The target is TusB, a subunit of a sulfurtransferase complex from Nitrospirota: MKRILHILKRKDDAGAVEVIRAQAESNEVTVLLIQEAVDLELQGMKAKVVALAEDAKNQKAFHPQIGYKEMLDYILDSETVVTW

The starting binder is a nanobody of 116 residues: EVQLVESGGGLVQAGGSLRLFCAASGFTFSDEIMAWLRQAPGKRREWVALIDWDGSPEYADSVKDRFTISRDNAKNTVSLQMNSLKPEDTAIYFCARLNRWVILLWGQGTQVTVSS

In silico complex, binder last:
């Protein structure tokens, strides 16, 4: 079991979502939504999902929002970081 | 090529002060978040301070009110003023850059040793 951070930038990357969903079945996965992906709604995923507050700009409330200090914590605590 | 070069480390007595400097090159410095990380022996690397592109700083609770991060976008430098140093602050300190693709890179580090 690995601590994996997935970073999603785009709303339309269904392939990335499927890979993340599969990895979350056997790993400790966190998904960080940035840029266009911040208003993406991910349901039924066995992962912690957060969005970067600076990119969200009051657009939505689907997932908890984090600042840059929490983002650094996730990056530094993760064994693997994947950017889509 | 991104380069981050730290300096200013050394040996200091508890209660003392040090100022670290970081010279940055190879990227658009003014557009990116800069940070200081540290790694004590046998511990994981942790962040201690960050400063965004407009100069807004944030600090880890353990160093808040004792450390001050600043940046000079004209000189492509970041500094860390460390006051009221404690033995627990002993670590290798790294200058770091976080770009818009959420890629964190850091330099070779500078050793800070705080003796009691």
């Amino acid at each position: 079991m690995k601590r994996i951070l997935h970073i999603l930038k785009r709303k339309d990357d269904a392939g990335a979502v499927e890979v993340i969903r599969a990895q979350a079945e056997s790993n400790e996965v966190t998904v960080l939504l940035i840029q266009e992906a911040v208003d993406l709604e991910l349901q039924g995923m066995k992962a912690k999902v957060v969005a970067l507050a600076e990119d969200a700009k009051n657009q939505k409330a689907f997932h908890p929002q984090i600042g840059y200090k929490e983002m650094l914590d996730y990056i530094l605590d993760s064994e693997t970081v994947v950017t889509w | 090529e991104v380069q981050l070069v730290e300096s200013g480390g050394g040996l200091v007595q508890a209660g003392g002060s040090l100022r670290l400097f970081c010279a940055a090159s190879g990227f658009t410095f003014s557009d990116e978040i800069m940070a200081w990380l540290r790694q004590a022996p046998g511990k994981r690397r942790e962040w201690v301070a960050l400063i965004d592109w407009d100069g807004s700083p944030e600090y880890a609770d353990s160093v808040k009110d004792r450390f001050t991060i600043s940046r000079d976008n004209a000189k492509n430098t970041v500094s860390l003023q460390m006051n009221s140093l404690k033995p627990e602050d002993t670590a290798i300190y790294f200058c770091a850059r976080l770009n818009r693709w959420v890629i964190l890179l850091w330099g070779q580090g500078t050793q800070v040793t705080v003796s009691s």

The site centers on a target helix bearing Tyr68, Lys69, Met71, Leu72, Asp73, Ile75, Leu76 and Asp77, with Ile7, Lys9, Ile34 and Gln35 nearby. The binder lays Ile33 of CDR1, Leu50 and Trp53 of CDR2, and the framework residues Leu37 and Trp47 against this helix, while its Arg44 forms a salt bridge with Asp77. CDR3 adds Leu98, Trp101, Val102 and Leu104.

All structures and outcomes here come from computation, not from experiment. Residues are numbered sequentially along each chain, not by an antibody scheme. Substitutions are always in the binder, and each variant is compared with the working design, the best one so far.

The first substitution, V102G, removes a CDR3 side chain that packs against the target's Ile7, Ile34, Met71 and Ile75. The modelled interface improves, and this variant becomes the working design. Glycine only grazes that patch, while the binder's Trp53 gains contact with the target's Glu54. Losing hydrophobic contact is usually costly, so the valine may have been crowding the site, or glycine may let the loop settle more comfortably.

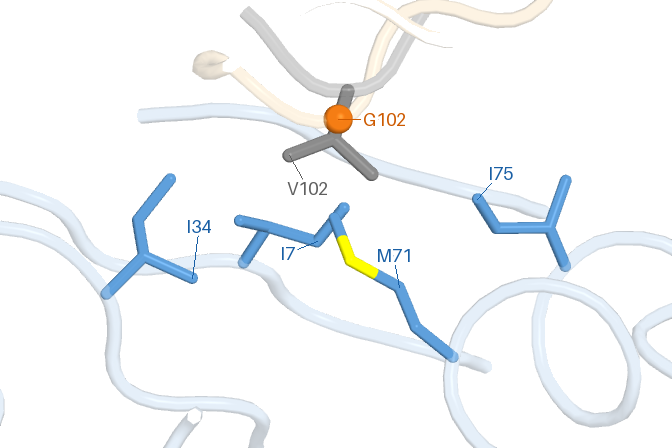
V102G, with the old residue in gray, the new in orange, and the target's Ile7, Ile34, Met71 and Ile75 in blue. The close-ups each come from a single predicted structure, whose polar contacts are dashed; the text follows the consensus of the predictions, so the two can differ.

W101N replaces the neighboring tryptophan, which rests on the target's Lys9. The change is computed to be favorable and is carried forward. Asparagine keeps the Lys9 contact and adds a hydrogen bond to the target's Gln35. A small amide probably suits this polar corner better than a large aromatic ring.

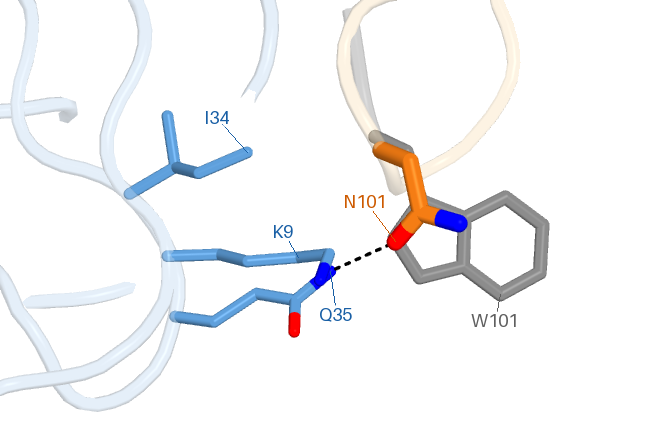
W101N beside the target's Lys9, Ile34 and Gln35.

The binder's Leu98 packs on Met71 and Leu72 of the target helix, and L98I exchanges it for its isomer. This is expected to hurt, so leucine stays. Isoleucine touches the same two residues, and the contacts alone do not explain the loss. Branching closer to the backbone may make for a poorer fit.

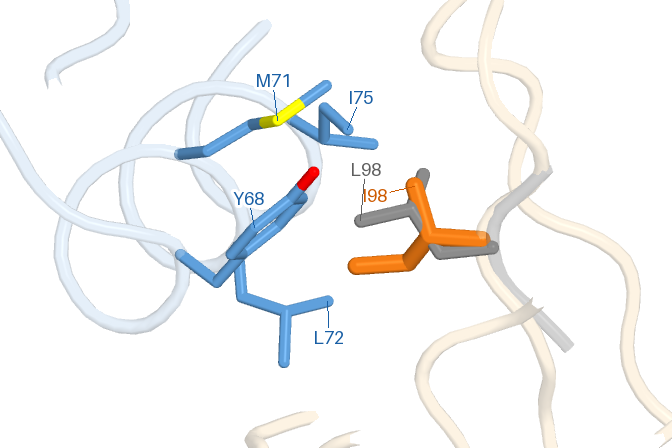
L98I with the target's Tyr68, Met71, Leu72 and Ile75.

R100K alters a CDR3 residue whose backbone hydrogen-bonds to the target's Gln35. It is predicted to be tolerated, without gain, and is not adopted. Lysine keeps the bond, as befits an interaction made by the main chain.

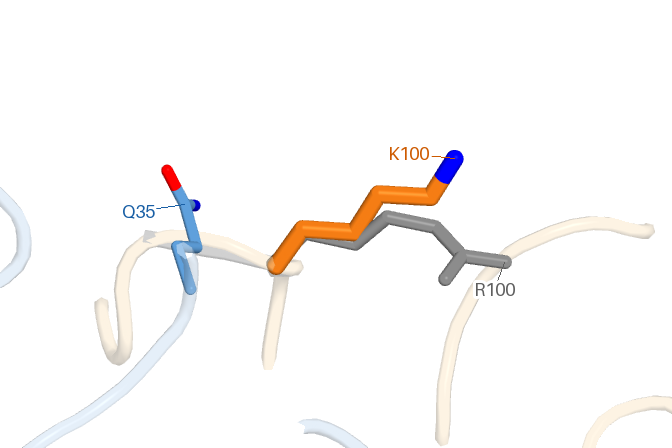
R100K near the target's Gln35.

One variant combines I33Y, E58T and L104M. In the working design Ile33 packs on the target's Tyr68, Glu58 just brushes Lys69, and Leu104 lies against Leu72, Ile75 and Leu76. The modelled interface deteriorates sharply, and all three are dropped. Tyr33 still meets Tyr68 and Thr58 packs on Lys69, but Met104 loses Ile75. Thinner coverage of the helix or the bulk of the tyrosine could be responsible, though none of the three is tested alone.

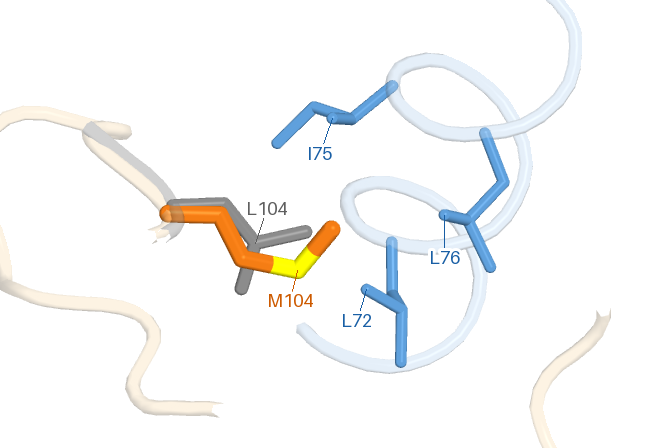
L104M with the target's Leu72, Ile75 and Leu76.

G102D places a carboxylate where glycine skims the target's Ile7, Ile34, Met71, Ile75 and Thr83. The variant is expected to be a weaker binder and is set aside. Aspartate finds no steady partner, and the pose shifts. The binder's Leu50, Asn101 and Leu104 lose Lys69, Lys9 and Leu76, respectively, and new contacts, including a salt bridge from Arg100 to the target's Asp55, do not compensate. A charge is probably hard to accommodate on this largely nonpolar patch.

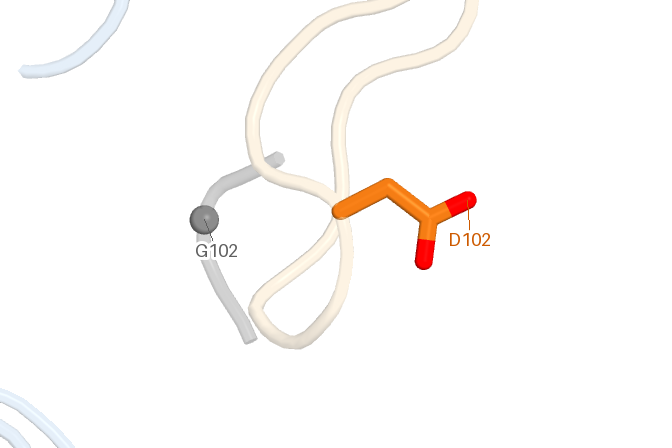
G102D, with the old binder superimposed on the new pose and no target residue close enough to draw.

R100S shortens and neutralizes the residue whose backbone bonds to the target's Gln35. The modelled interface is essentially unchanged, and arginine is retained. The bond survives again, and the binder's Ile103 now packs on the target's Thr83. Neither length nor charge seems to matter much at position 100.

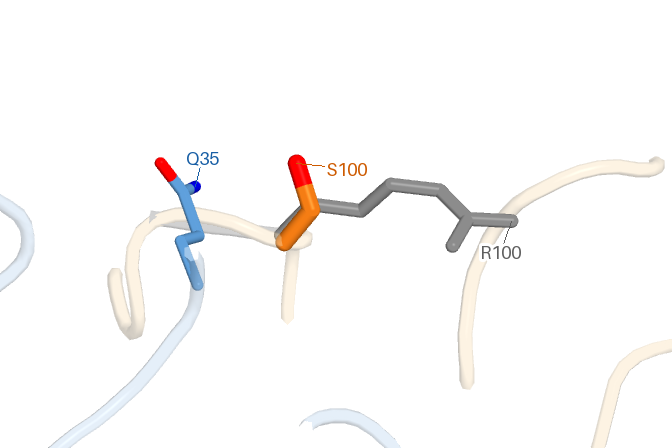
R100S near the target's Gln35.

I33V trims one carbon from the CDR1 side chain that rests on the target's Tyr68. The effect is computed to be neutral, leaving the working design as it is. Valine still reaches the ring, so the extra carbon apparently adds little.

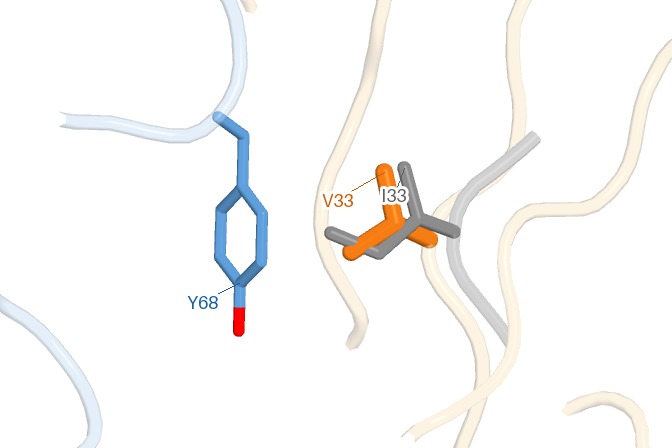
I33V against the target's Tyr68.

L50Y, L98I and N101Y are made together. Leu50 packs on the target's Tyr68, Lys69 and Leu72, Leu98 on Met71 and Leu72, and Asn101 on Lys9 while bonding to Gln35. The combination is predicted to be severely damaging and is rejected. The complex cannot be placed with confidence, so no new contacts can be read from it. L98I is already unfavorable alone, and the two tyrosines may add bulk where there is little room.

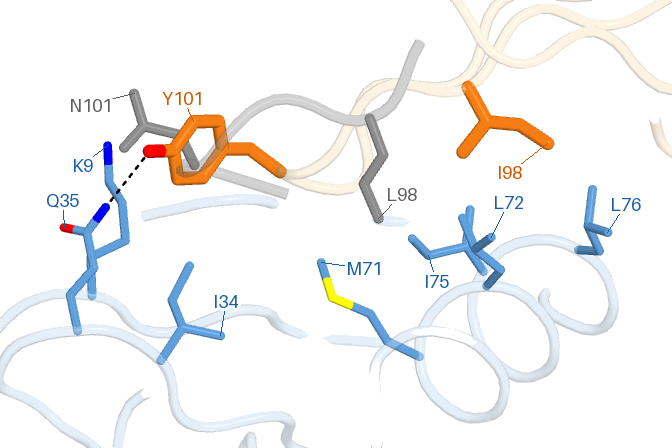
N101Y and L98I with the target's Lys9, Ile34, Gln35, Met71, Leu72, Ile75 and Leu76.

Another variant joins I33V, S56N and N101D. Ile33 contacts the target's Tyr68, Ser56 in CDR2 has no steady partner, and Asn101 engages Lys9 and Gln35. It is expected to be a stronger binder, and all three substitutions enter the working design. Val33 stays on Tyr68, Asn56 makes no lasting contact, and Asp101 keeps both partners while adding a salt bridge to Lys9. That charge pair is the likeliest source of the gain, since I33V alone is neutral, but its effect is not separated from that of S56N.

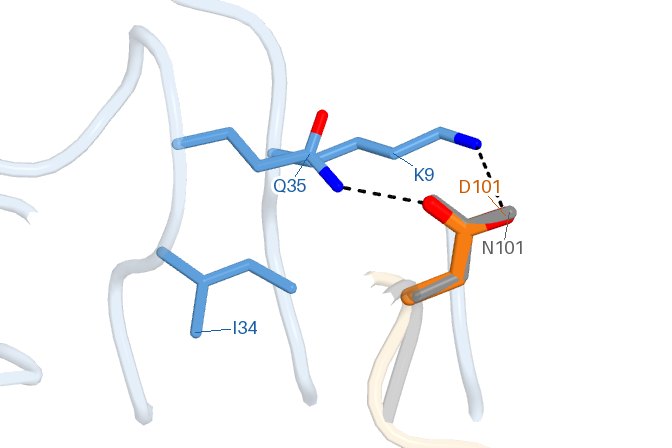
N101D beside the target's Lys9, Ile34 and Gln35.

D54A removes a CDR2 charge that has no steady contact with the target. It is expected neither to help nor to hurt, and is not kept. Alanine is equally unengaged, which probably explains the indifference.

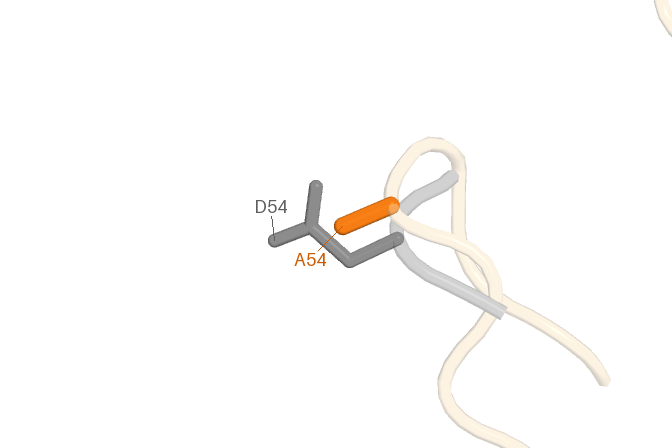
D54A, with no target residue near enough to show.

In CDR1, F29V shrinks another residue that lies off the interface. The change is predicted to be tolerated but brings no advantage, so phenylalanine remains. Val29 does not reach the target either. Elsewhere, the binder's Asp52 packs on Tyr68 and its Asp54 approaches the like-charged Glu54 of the target, small effects that may cancel.

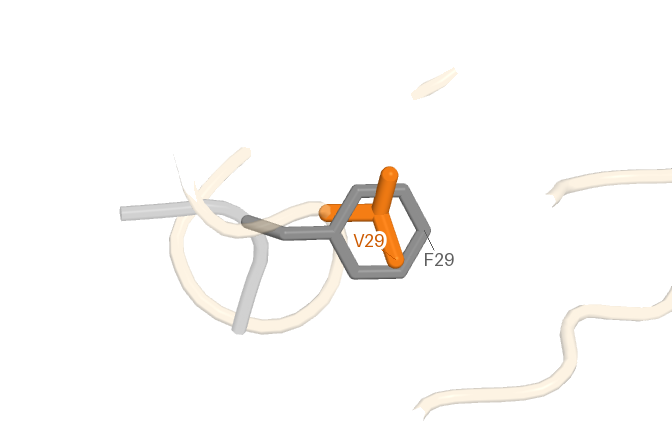
F29V, with no target residue within drawing range.

P57I replaces a CDR2 proline that also lacks a target partner. The modelled interface holds about level, and the working design stands. Isoleucine makes no steady contact, and although the adjacent Glu58 now packs on the target's Lys69, that seems to count for little.

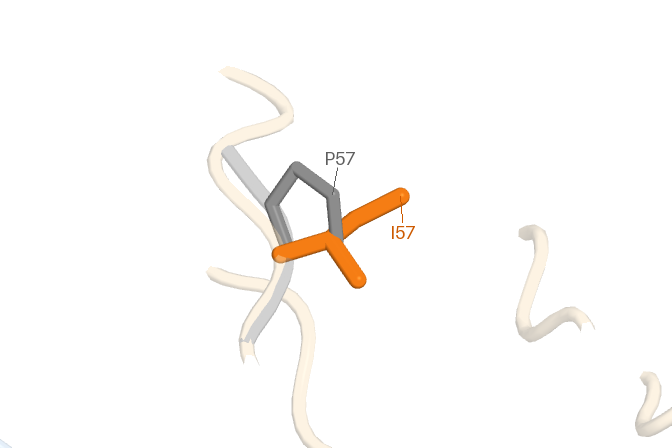
P57I, with no target residue close enough to appear.

G102M puts a long, flexible, nonpolar side chain where glycine lightly touches the patch around the target's Ile34 and Met71. This is computed to be unfavorable, and glycine stays. Methionine packs on Ile34, Leu52, Tyr68 and Met71, but the binder's Leu98 loses its own contact with Met71. Valine, aspartate and methionine all fare worse than glycine, which suggests that the position needs space or backbone freedom more than added contact.

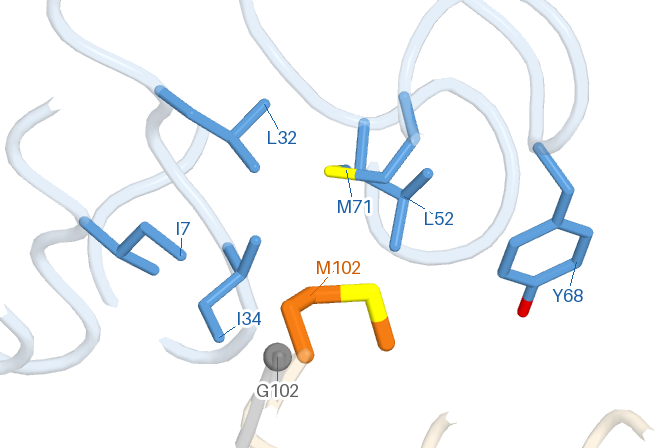
G102M among the target's Ile7, Leu32, Ile34, Leu52, Tyr68 and Met71.

L98I, D101N and I103H change CDR3 at three points. Leu98 packs on the target's Met71 and Leu72, Asp101 pairs with Lys9 and Gln35, and Ile103 grazes Thr83. The modelled interface deteriorates, and the set is discarded. Ile98 additionally touches Tyr68 and His103 packs on Thr83, while Asn101 keeps the hydrogen bond but gives up the salt bridge. The lost charge pair may contribute, but because L98I is unfavorable by itself, this variant cannot establish what the bridge is worth.

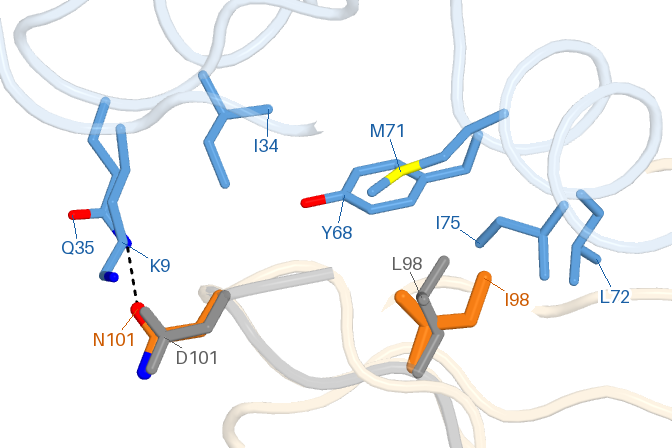
D101N and L98I with the target's Lys9, Ile34, Gln35, Tyr68, Met71, Leu72 and Ile75.

L98F puts an aromatic ring in place of the leucine on the target's Met71 and Leu72. It is expected to hurt badly and is not adopted. Phenylalanine keeps both contacts and adds Tyr68, so touching more residues is no assurance of a better fit. With isoleucine also unfavorable, the space here appears to select for the shape of leucine.

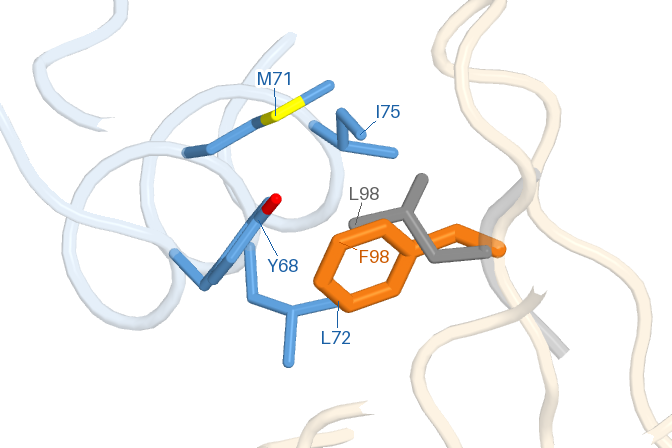
L98F with the target's Tyr68, Met71, Leu72 and Ile75.

E32D shortens an acidic CDR1 residue that has no steady target contact. The result is computed to be neutral, and glutamate is retained. Aspartate preserves the charge and likewise stays clear of the target, so there is presumably little to change.

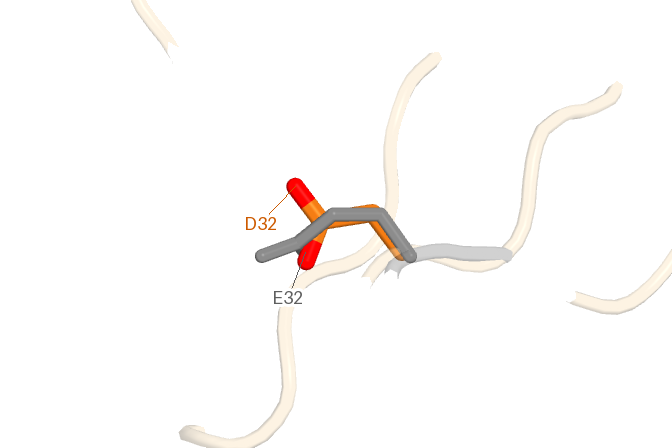
E32D, with no target residue near enough to draw.

W53P, N99D and R100S arrive together. Trp53 packs on the target's Glu54 and Tyr68, Asn99 has no steady partner, and the Arg100 backbone bonds to Gln35. The trio is predicted to be tolerated, with no net gain, and is not carried forward. Pro53 and Asp99 make no lasting contacts, Ser100 keeps the backbone bond, and the binder's Asp52 moves onto Tyr68. The tryptophan seems dispensable, perhaps because its neighbor partly takes its place.

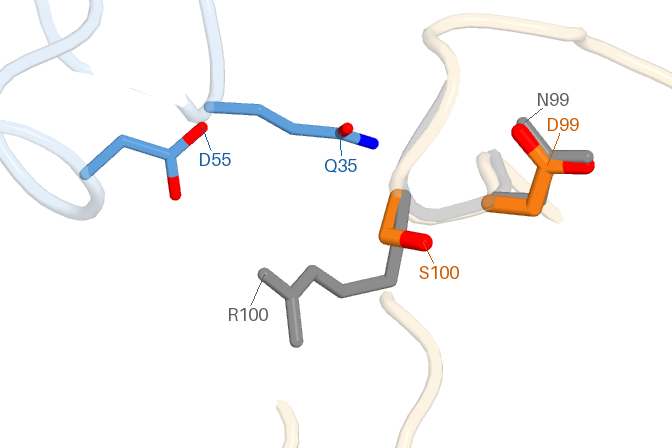
R100S and N99D near the target's Gln35 and Asp55.

W53H gives a smaller, more polar ring to the residue that lies on the target's Glu54 and Tyr68. The modelled interface neither improves nor deteriorates appreciably, and tryptophan stays. Histidine keeps only Glu54, the binder's Asp52 again covers Tyr68, and Asp101 loses its packing against Lys9. This supports the view that position 53 is a flexible edge of the interface.

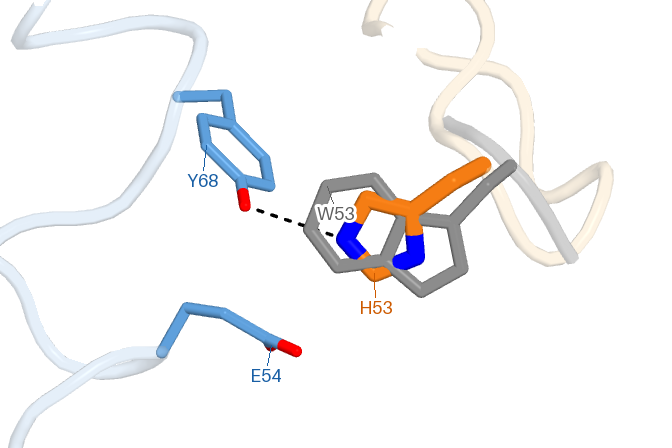
W53H with the target's Glu54 and Tyr68.

The best design overall carries I33V, S56N, W101D and V102G relative to the start. Its interface is modelled with confidence, and it is expected to be a much stronger binder than the starting nanobody.

Its sequence is: EVQLVESGGGLVQAGGSLRLFCAASGFTFSDEVMAWLRQAPGKRREWVALIDWDGNPEYADSVKDRFTISRDNAKNTVSLQMNSLKPEDTAIYFCARLNRDGILLWGQGTQVTVSS

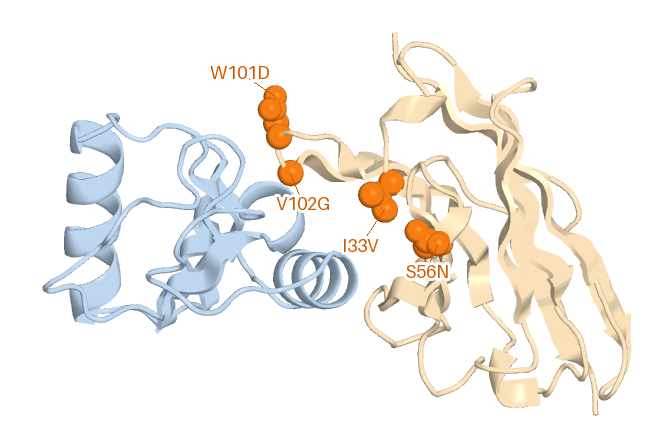
The final complex, with the target in pale blue, the binder in pale orange, and the side chains that differ from the start as orange spheres.

For this target, the predictions favor a close-fitting nonpolar surface against the helix that runs from Tyr68 to Leu76. The binder's Leu37, Trp47, Leu50, Leu98 and Leu104 supply it, with Trp47 also hydrogen-bonding to Asp73, and either valine or isoleucine at position 33 rests on Tyr68. Of the leucines, only Leu98 is tested alone, and it is preferred to both isoleucine and phenylalanine. Position 102 does best as glycine. Position 101 favors a short polar side chain that bonds to the target's Gln35, most plausibly an aspartate that also pairs with Lys9.

Position 100 contributes through its backbone and accepts varied side chains, while positions 29, 32, 53, 54 and 57 tolerate the changes tried without benefit. The predictions argue against filling or charging position 102, reshaping Leu98, and placing tryptophan at 101. Tyrosine at 33, 50 or 101 and methionine at 104 also call for caution, though they appear only in combinations.